Tuning an antibody Fv against a bacterial DUF5615 protein

The starting design is an antibody Fv that sits across the helices and a neighbouring strand of a bacterial DUF5615 domain-containing protein.

Target: MKILFDEDVPWKLFRWFPHHDVQSVVGREWGGVKNGALLQLIEQEGFDVFLTGDKNMSDQQRLSGRPFAVLVLSAINWPVIRPHVSKRVAAIESSGPGTVTVVECGEFQKRRR

Starting design: VH: EVQLLESGGGLVQPGGSLRLSCAASGFTFDPLMMSWVRQAPGKGLELVSDILSDDESTATYYSDSVKDRFTISRDDSKNTLYLQMNSLRAEDTAVYYCTVFYDKHDDYWGQGTLVTVSS VL: DIQLTQSPSSLSASVGDRVTITCRASQSSSSGSGSEAHWYQQKPGKAPKLLIYRISSLQSGVPSRFSGSGSGTDFTLTISSLQPEDFATYYCQHLASGYWTFGGGTKVEIK

Structure prediction before any mutation:
């Protein structure tokens, strides 16, 4: 899959996608691009998945029916995400075009001892 | 805060074996992204191996230069990362660094341990 | 397969000089597009120290004379006014598709 990470997605997630073409908004210099224009670029460049922490993306009805999936992380804190990264990878890999999915990022409290 | 201490380096003959250790403190050991990076004398940095863990799974990566000879592993009960090095060659001579991706934007590095492979 | 070319391999400079180091990712595949780079400083006998992450973000405690820029396959580290403590070797690290690749390094020496 060809996957675009929004600028708010933790970059450490790159390491969990060794079999995918992962690019970022930061690496493309698309950080200043407004959401409407960004969605056009994502489609034009042939991305399969857009991964973001921007919850406003989950409410946009224009996202349905596009040739790519949008996944919205409910949290972007690495300590919250990292215990269950493999589940988020699986959710991304199972996503289909024209879908908008909120990915719940799990429990925050993992300290014992 | 976070501290990494490598050990187990030394002088070994070609074809020999060594086991490197990286003791970690100042954080919980799981789930982590940890790596071994080496630097041959007078040369640049080279990624050797990664281990990526979460609560459900563990994945490993090896550079082509060490694949099938080196094995990365971790022991959560000791907060320790290992590199088992077998069939050592002269080109494996390097300082071996342990690195950890633990929090938002910091990479943590140990001081390195020297491995010398020489007759 | 991503190869990094870091230029120059060495340079001589005086205190106060502006120094520019470049890093170029291989164009042999599309995996170079949309990638990111980090910059490290290494002094003899020491572990590398992160200076710049995600192309242009300054790591905590790094002086503002360091800056990073770039896009696509070309990345640059700039030191605006070289200080005595900046004589070191500098490495770019490229991140693409779950892999790290280090550049060959640039040794910055006293002129």
């Amino acid at each position: 899959m060809k996957i675009l990470f929004d600028e708010d997605v933790p970059w450490k997630l790159f390491r969990w996608f060794p079999h995918h073409d992962v690019q970022s908004v930061v690496g493309r210099e698309w950080g200043g691009v407004k959401n409407g224009a960004l969605l056009q670029l994502i489609e034009q460049e042939g991305f399969d998945v857009f991964l973001t922490g921007d919850k406003n993306m989950s409410d946009q009805q224009r996202l349905s029916g596009r040739p790519f999936a949008v996944l919205v992380l409910s949290a972007i804190n690495w300590p919250v995400i990292r215990p269950h990264v493999s589940k988020r990878v699986a959710a991304i890999e199972s996503s289909g075009p024209g879908t908008v999915t909120v990915v719940e990022c799990g429990e925050f409290q993992k300290r014992r001892r | 805060e976070v501290q990494l201490l490598e050990s187990g380096g030394g002088l070994v003959q070609p074809g020999g074996s060594l086991r490197l250790s990286c003791a970690a403190s100042g954080f919980t050991f799981d789930p982590l992204m940890m790596s071994w990076v080496r630097q041959a004398p007078g040369k640049g940095l080279e990624l050797v191996s990664d281990i990526l863990s979460d609560d459900e799974s563990t994945a490993t990566y090896y550079s082509d230069s060490v694949k099938d000879r080196f094995t990365i592993s971790r022991d959560d009960s000791k907060n320790t990362l290992y590199l088992q090095m077998n069939s050592l060659r002269a080109e494996d001579t390097a300082v071996y660094y342990c690195t950890v991706f633990y929090d938002k934007h910091d990479d943590y590095w140990g001081q390195g341990t020297l491995v010398t492979v020489s007759s | 397969d991503i190869q990094l070319t870091q230029s120059p391999s060495s340079l001589s400079a005086s205190v106060g000089d502006r120094v520019t180091i470049t890093c170029r990712a291989s164009q042999s595949s599309s995996s170079g597009s949309g990638s990111e780079a980090h910059w490290y400083q290494q002094k003899p006998g020491k572990a590398p120290k992160l200076l710049i992450y995600r192309i242009s973000s300054l790591q905590s405690g790094v002086p503002s004379r360091f800056s990073g820029s770039g896009s696509g396959t070309d990345f640059t580290l700039t030191i605006s006014s070289l200080q005595p403590e900046d004589f070191a070797t500098y490495y770019c690290q490229h991140l693409a598709s779950g892999y790290w690749t280090f550049g060959g390094g640039t040794k910055v020496e006293i002129k």

VH CDR-H2 meets target R15, W16 and the stretch from P83 to K87, while the VL loops cover target W11, S24 and V26. Binder residues are marked VH or VL and numbered sequentially along each chain; unmarked residues are the target's. Nothing here is measured in a lab: every structure and outcome is computed. Each round mutates the parent, the best design so far.

1. VL G34E and VL E36S change two CDR-L1 residues. The glycine's backbone hydrogen-bonds to that of S24, while the glutamate bonds to S24 and rests on V26. Is the variant predicted to improve on the parent? Result: No, it is a large step backward. No reliable pose emerges, so the new contacts are unknown. Disturbing both links to the target strand is a plausible cause.

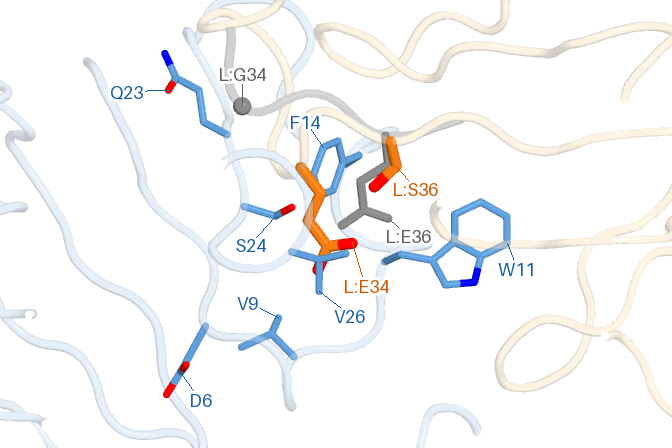
VL G34E and VL E36S laid onto the parent's pose near target W11, S24 and V26, with old side chains gray, new ones orange and target residues blue. These views use one predicted model apiece and draw its polar contacts as dashes; the text counts only contacts that most of the models share.

2. VH F101Q replaces a CDR-H3 ring lying against K12, and VL G34S adds a side chain to the glycine paired with S24. Does predicted binding stay intact? Result: No, it is badly impaired. The Fv cannot be placed with confidence. Lost aromatic packing or lost glycine flexibility could be responsible.

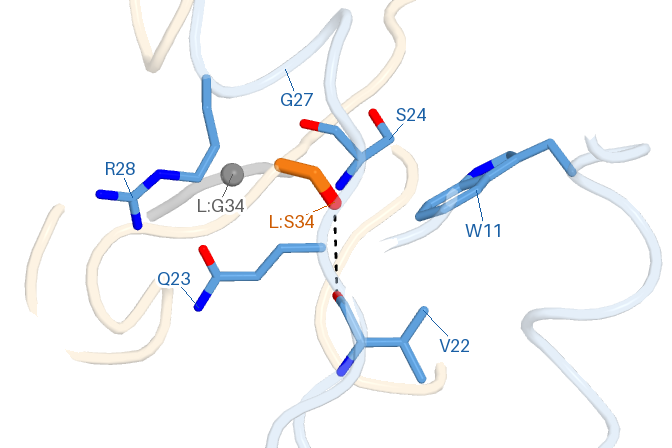
VL G34S near target W11, Q23 and S24.

3. VL S35R enlarges a CDR-L1 serine that grazes G27, and VL I55W enlarges a CDR-L2 residue resting on V26. Is the prediction a gain, a loss or a wash? Result: A large loss. There is no dependable pose to inspect, but either bulky side chain may crowd this part of the interface.

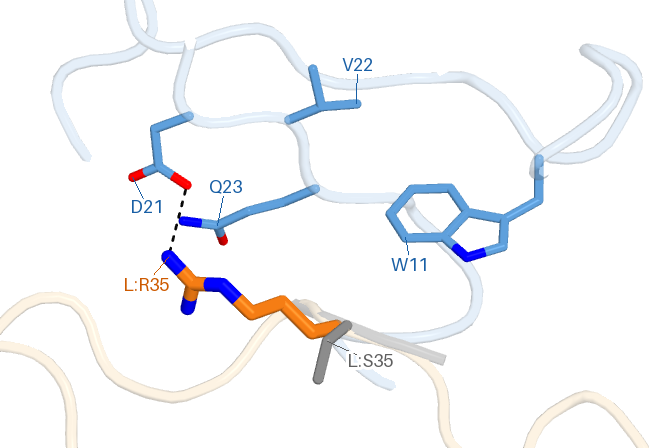
VL S35R near target W11, V22 and Q23.

4. VL S35T adds a methyl group to the same serine beside G27, and VL H38Q changes a CDR-L1 residue with no lasting target contact. Does predicted binding rise? Result: Yes, it rises, and this variant becomes the parent. VL T35 now packs against W11, and VL Q38 just reaches K12. Threonine probably offers the indole ring some nonpolar surface without much bulk, although either mutation could supply the gain.

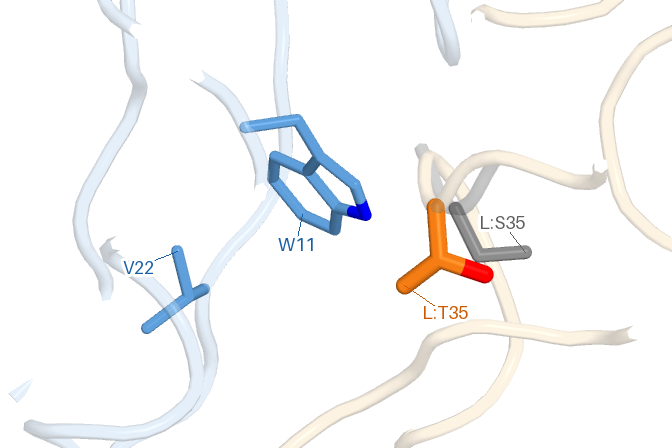
VL S35T with target W11 and V22.

5. VH D30T replaces a CDR-H1 aspartate that salt-bridges R113 and bonds through its backbone to R82. VL R54Y replaces a CDR-L2 arginine that touches V26 and hydrogen-bonds to the backbone of E7 and V9. Can the variant be expected to out-bind the parent? Result: No, it falls far short. Its pose is uncertain. Tyrosine probably cannot reproduce arginine's several hydrogen bonds, and threonine cannot form a salt bridge.

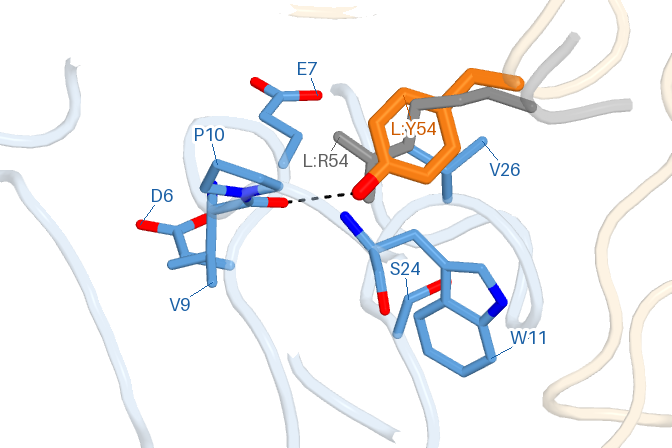
VL R54Y near target E7, V9 and V26.

6. VH S57G trims a CDR-H2 serine that brushes S86, and VH K104E reverses the charge of a CDR-H3 residue lying against P10 and W78. Is this a predicted improvement? Result: No, it is roughly equal, and the parent stays. VH G57 has no steady contact, while VH E104 still meets P10, suggesting that this contact depends more on the carbon chain than on the charge. Contacts gained and lost elsewhere may offset each other.

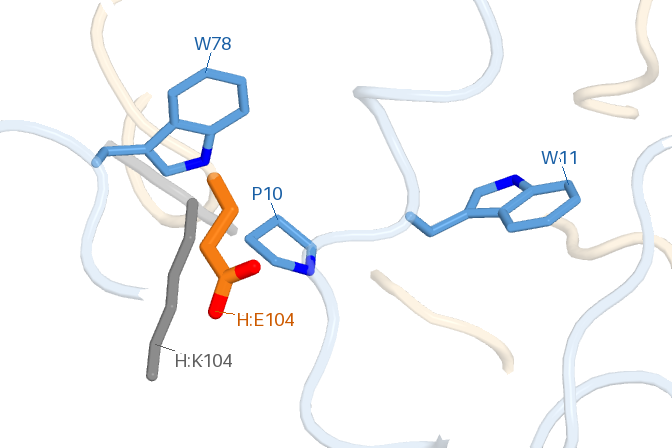
VH K104E with target P10, W11 and W78.

7. VL E36I removes the glutamate that bonds to S24 and lies against W11 and V26. VL G98F puts a ring on a CDR-L3 glycine that skims F14 and R15. Does modelled binding survive intact? Result: No, it suffers severely. VL F98 reaches P18, H19 and H20, but VL I36 touches S24 without a hydrogen bond, and VL T35 leaves W11. The added packing apparently cannot make up for these losses.

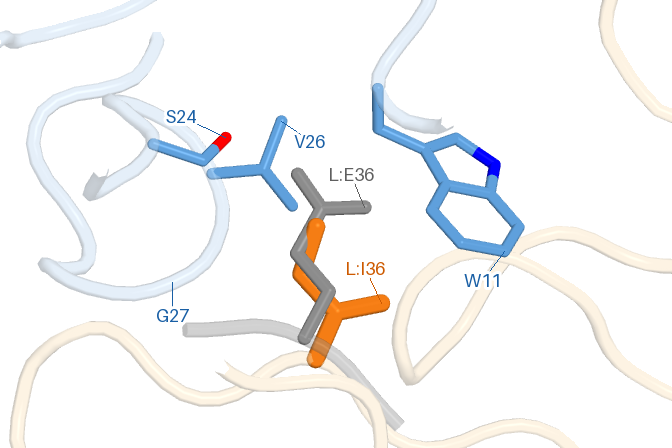
VL E36I near target W11, S24 and V26.

8. VH L32A shortens a CDR-H1 leucine nestled against W16, W78 and R82, and VH S57T enlarges the serine that brushes S86. Gain, loss or wash in predicted binding? Result: Gain, and both mutations carry forward. VH A32 keeps all three neighbours, and VH T57 packs against S86. Alanine may fit more easily among those large side chains while threonine fills a small gap, but their contributions cannot be separated.

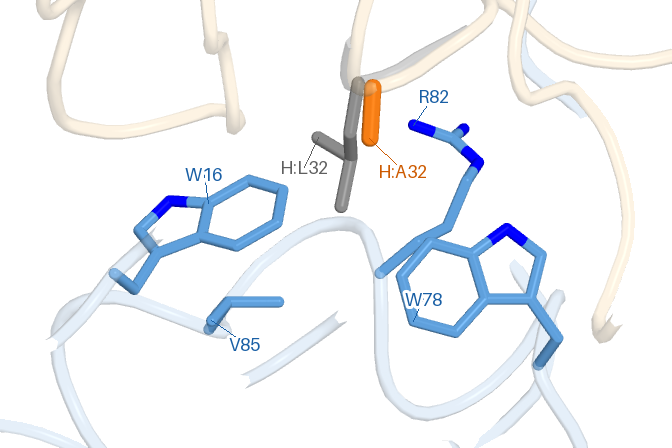
VH L32A with target W16, W78 and R82.

9. VH D54E lengthens a CDR-H2 aspartate that rests on P83 and H84 and hydrogen-bonds to S86 and the backbone of V85 and S86. VH Y102L replaces a CDR-H3 tyrosine that grazes W78. Does computed binding rise? Result: No, it falls. VH L102 still grazes W78, but VH E54 holds no steady contact. The extra methylene probably carries the carboxylate out of a closely fitted hydrogen-bonding site.

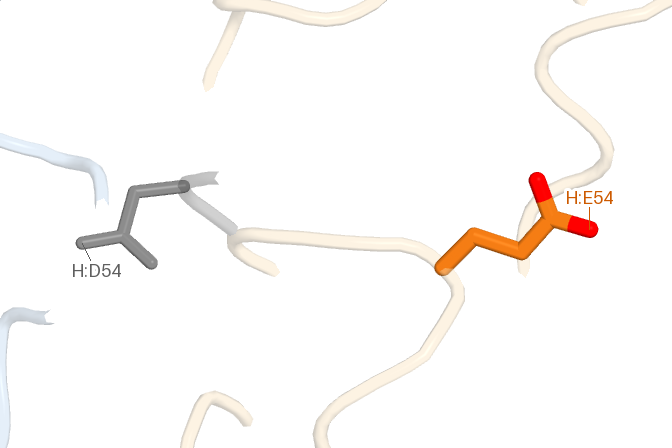
VH D54E, with the parent laid onto the variant's pose and no target residue near enough to draw.

10. VL G34M gives a long side chain to the glycine paired with S24, and VL E36D shortens the glutamate contacting S24, W11 and V26. Can this variant beat the parent's predicted binding? Result: No, it falls far short. The pose shifts, leaving VL M34 against S24 and VL D36 against W11. Both hydrogen bonds to S24 vanish, and VL R54 and VL I55 leave V26. Keeping the negative charge seems insufficient to hold this loop in place.

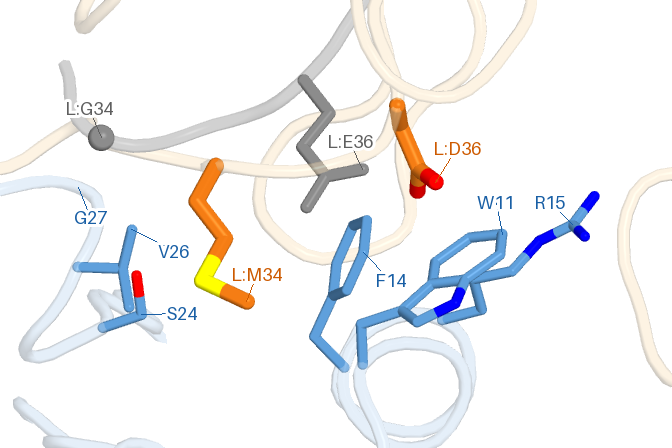
VL G34M and VL E36D near target W11, S24 and V26, with the parent laid onto the variant's pose.

11. VH D107T neutralizes the CDR-H3 acid paired with K12, and VL W100L shrinks a CDR-L3 tryptophan lying against R15. Is an improvement predicted? Result: No, a large step backward. The Fv moves, VH T107 makes no lasting contact, and VL L100 meets W11 instead. The target's two cations probably favor the acid and the aromatic face they have lost.

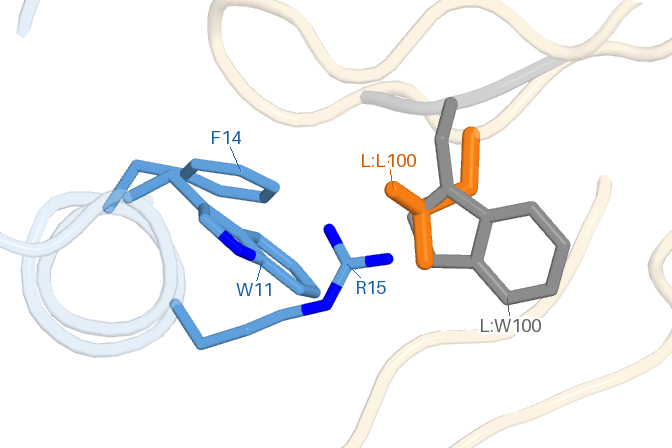
VL W100L near target W11, F14 and R15, with the parent laid onto the variant's pose.

12. VH D50Y replaces the CDR-H2 aspartate that salt-bridges R15, and VH Y102F removes the hydroxyl from the tyrosine grazing W78. Is binding expected to stay intact? Result: No, it is greatly impaired. VH Y50 bonds to the backbone of R15, and the backbone of VH F102 bonds to K12. However, the R15 salt bridge is gone, as is the one between VH D107 and K12. Hydrogen bonds appear to be poor substitutes for these charge pairs.

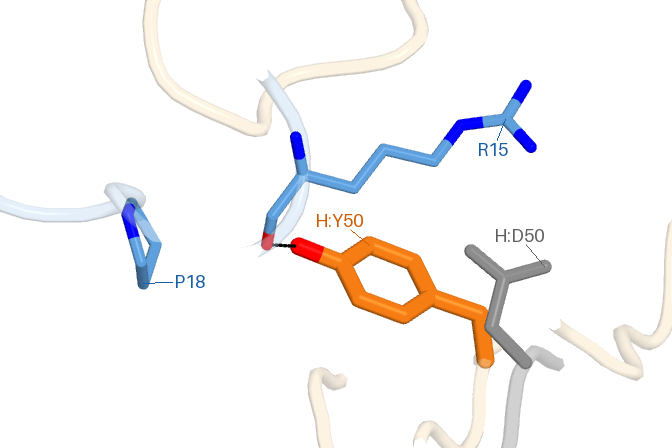
VH D50Y with target R15 and P18.

13. VH D50N makes the partner of R15 neutral at nearly the same size, and VH F101V shrinks the ring touching K12 and W78. Is that a predicted gain, loss or wash? Result: A heavy loss. In a shifted pose, VH N50 has no steady contact, VH V101 keeps only K12, and VH D107 again loses its salt bridge. Together with round 12, this suggests that R15 needs an acid, though neither round changes VH D50 alone.

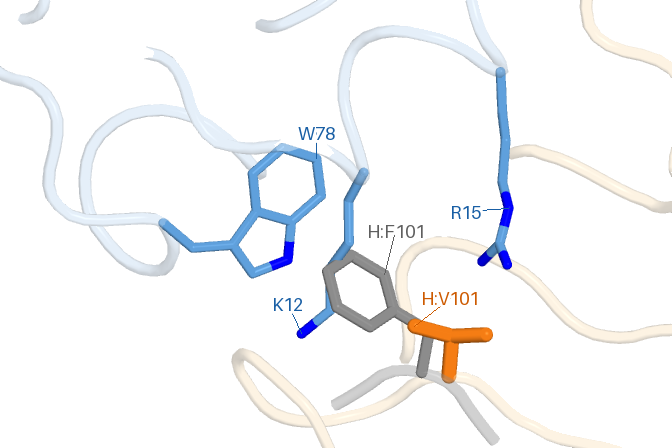
VH F101V with target K12, R15 and W78.

14. VL T35L enlarges the threonine on W11. VL L95N puts a polar group in place of a CDR-L3 leucine that contacts W11 and F14 and bonds through its backbone to W11. Does modelled binding rise? Result: No, it falls sharply. VL L35 only skims G27, and VL N95 retains only F14. Although VL Q38 now meets W11, the ring loses several neighbours, which likely explains the drop.

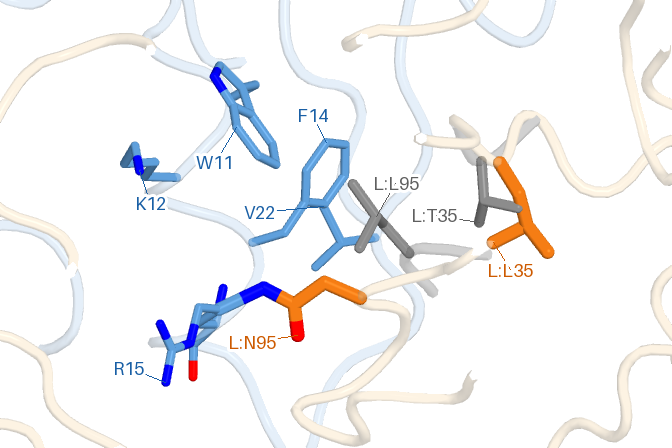
VL T35L and VL L95N near target W11, F14 and V22.

15. VH M33R puts a positive charge on a CDR-H1 residue resting against R15. VH E56Q neutralizes a CDR-H2 glutamate that salt-bridges K87 and hydrogen-bonds to H84. Can the variant out-bind the parent in the prediction? Result: No, it falls far short. No trustworthy pose is available, but repulsion from R15 and a lost charge pair with K87 are both reasonable explanations.

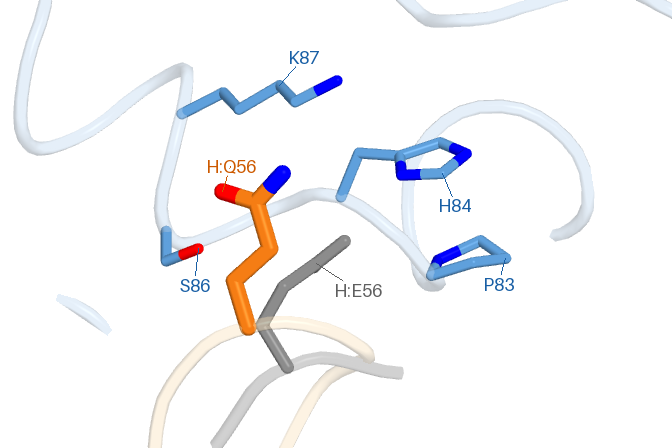
VH E56Q near target H84, S86 and K87.

The best design overall comes from round 8 and carries VH L32A, VH S57T, VL S35T and VL H38Q. It is predicted to bind better than the start, with a confidently modelled interface.

Final design: VH: EVQLLESGGGLVQPGGSLRLSCAASGFTFDPAMMSWVRQAPGKGLELVSDILSDDETTATYYSDSVKDRFTISRDDSKNTLYLQMNSLRAEDTAVYYCTVFYDKHDDYWGQGTLVTVSS VL: DIQLTQSPSSLSASVGDRVTITCRASQSSSSGSGTEAQWYQQKPGKAPKLLIYRISSLQSGVPSRFSGSGSGTDFTLTISSLQPEDFATYYCQHLASGYWTFGGGTKVEIK

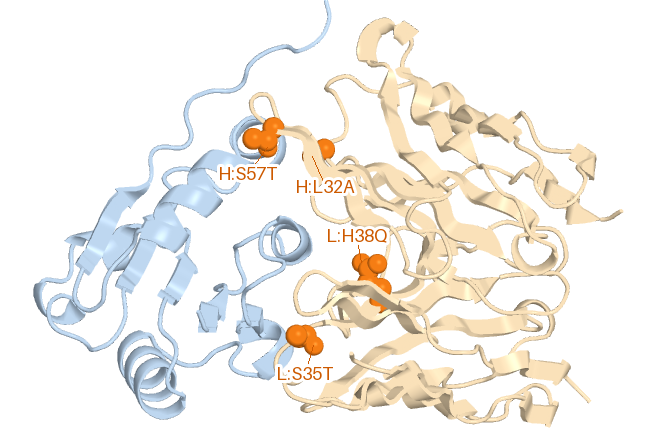
The whole final complex, with the target pale blue, the binder pale orange and the side chains that differ from the start as orange spheres.

Because the mutations come in pairs, each position's preference is an inference. The predictions favor acids facing the target's cations: VH D50 at R15, VH D107 at K12 and VH E56 at K87. They also favor hydrogen bonds of matching reach, from the short VH D54 at V85 and S86, from VL E36 and the backbone of VL G34 at S24, and from VL R54 at E7 and V9.

For packing, they favor VL T35 and VL L95 around W11, the aromatic VH F101 at K12 and W78, and VH M33 and VL W100 beside R15. The predicted gains come with modest side chains, including alanine at VH 32 and threonine at VH 57 and VL 35. The changes to avoid are adding bulk at VL 34, going much beyond threonine at VL 35, neutralizing or resizing the interface acids, and placing a positive charge next to R15.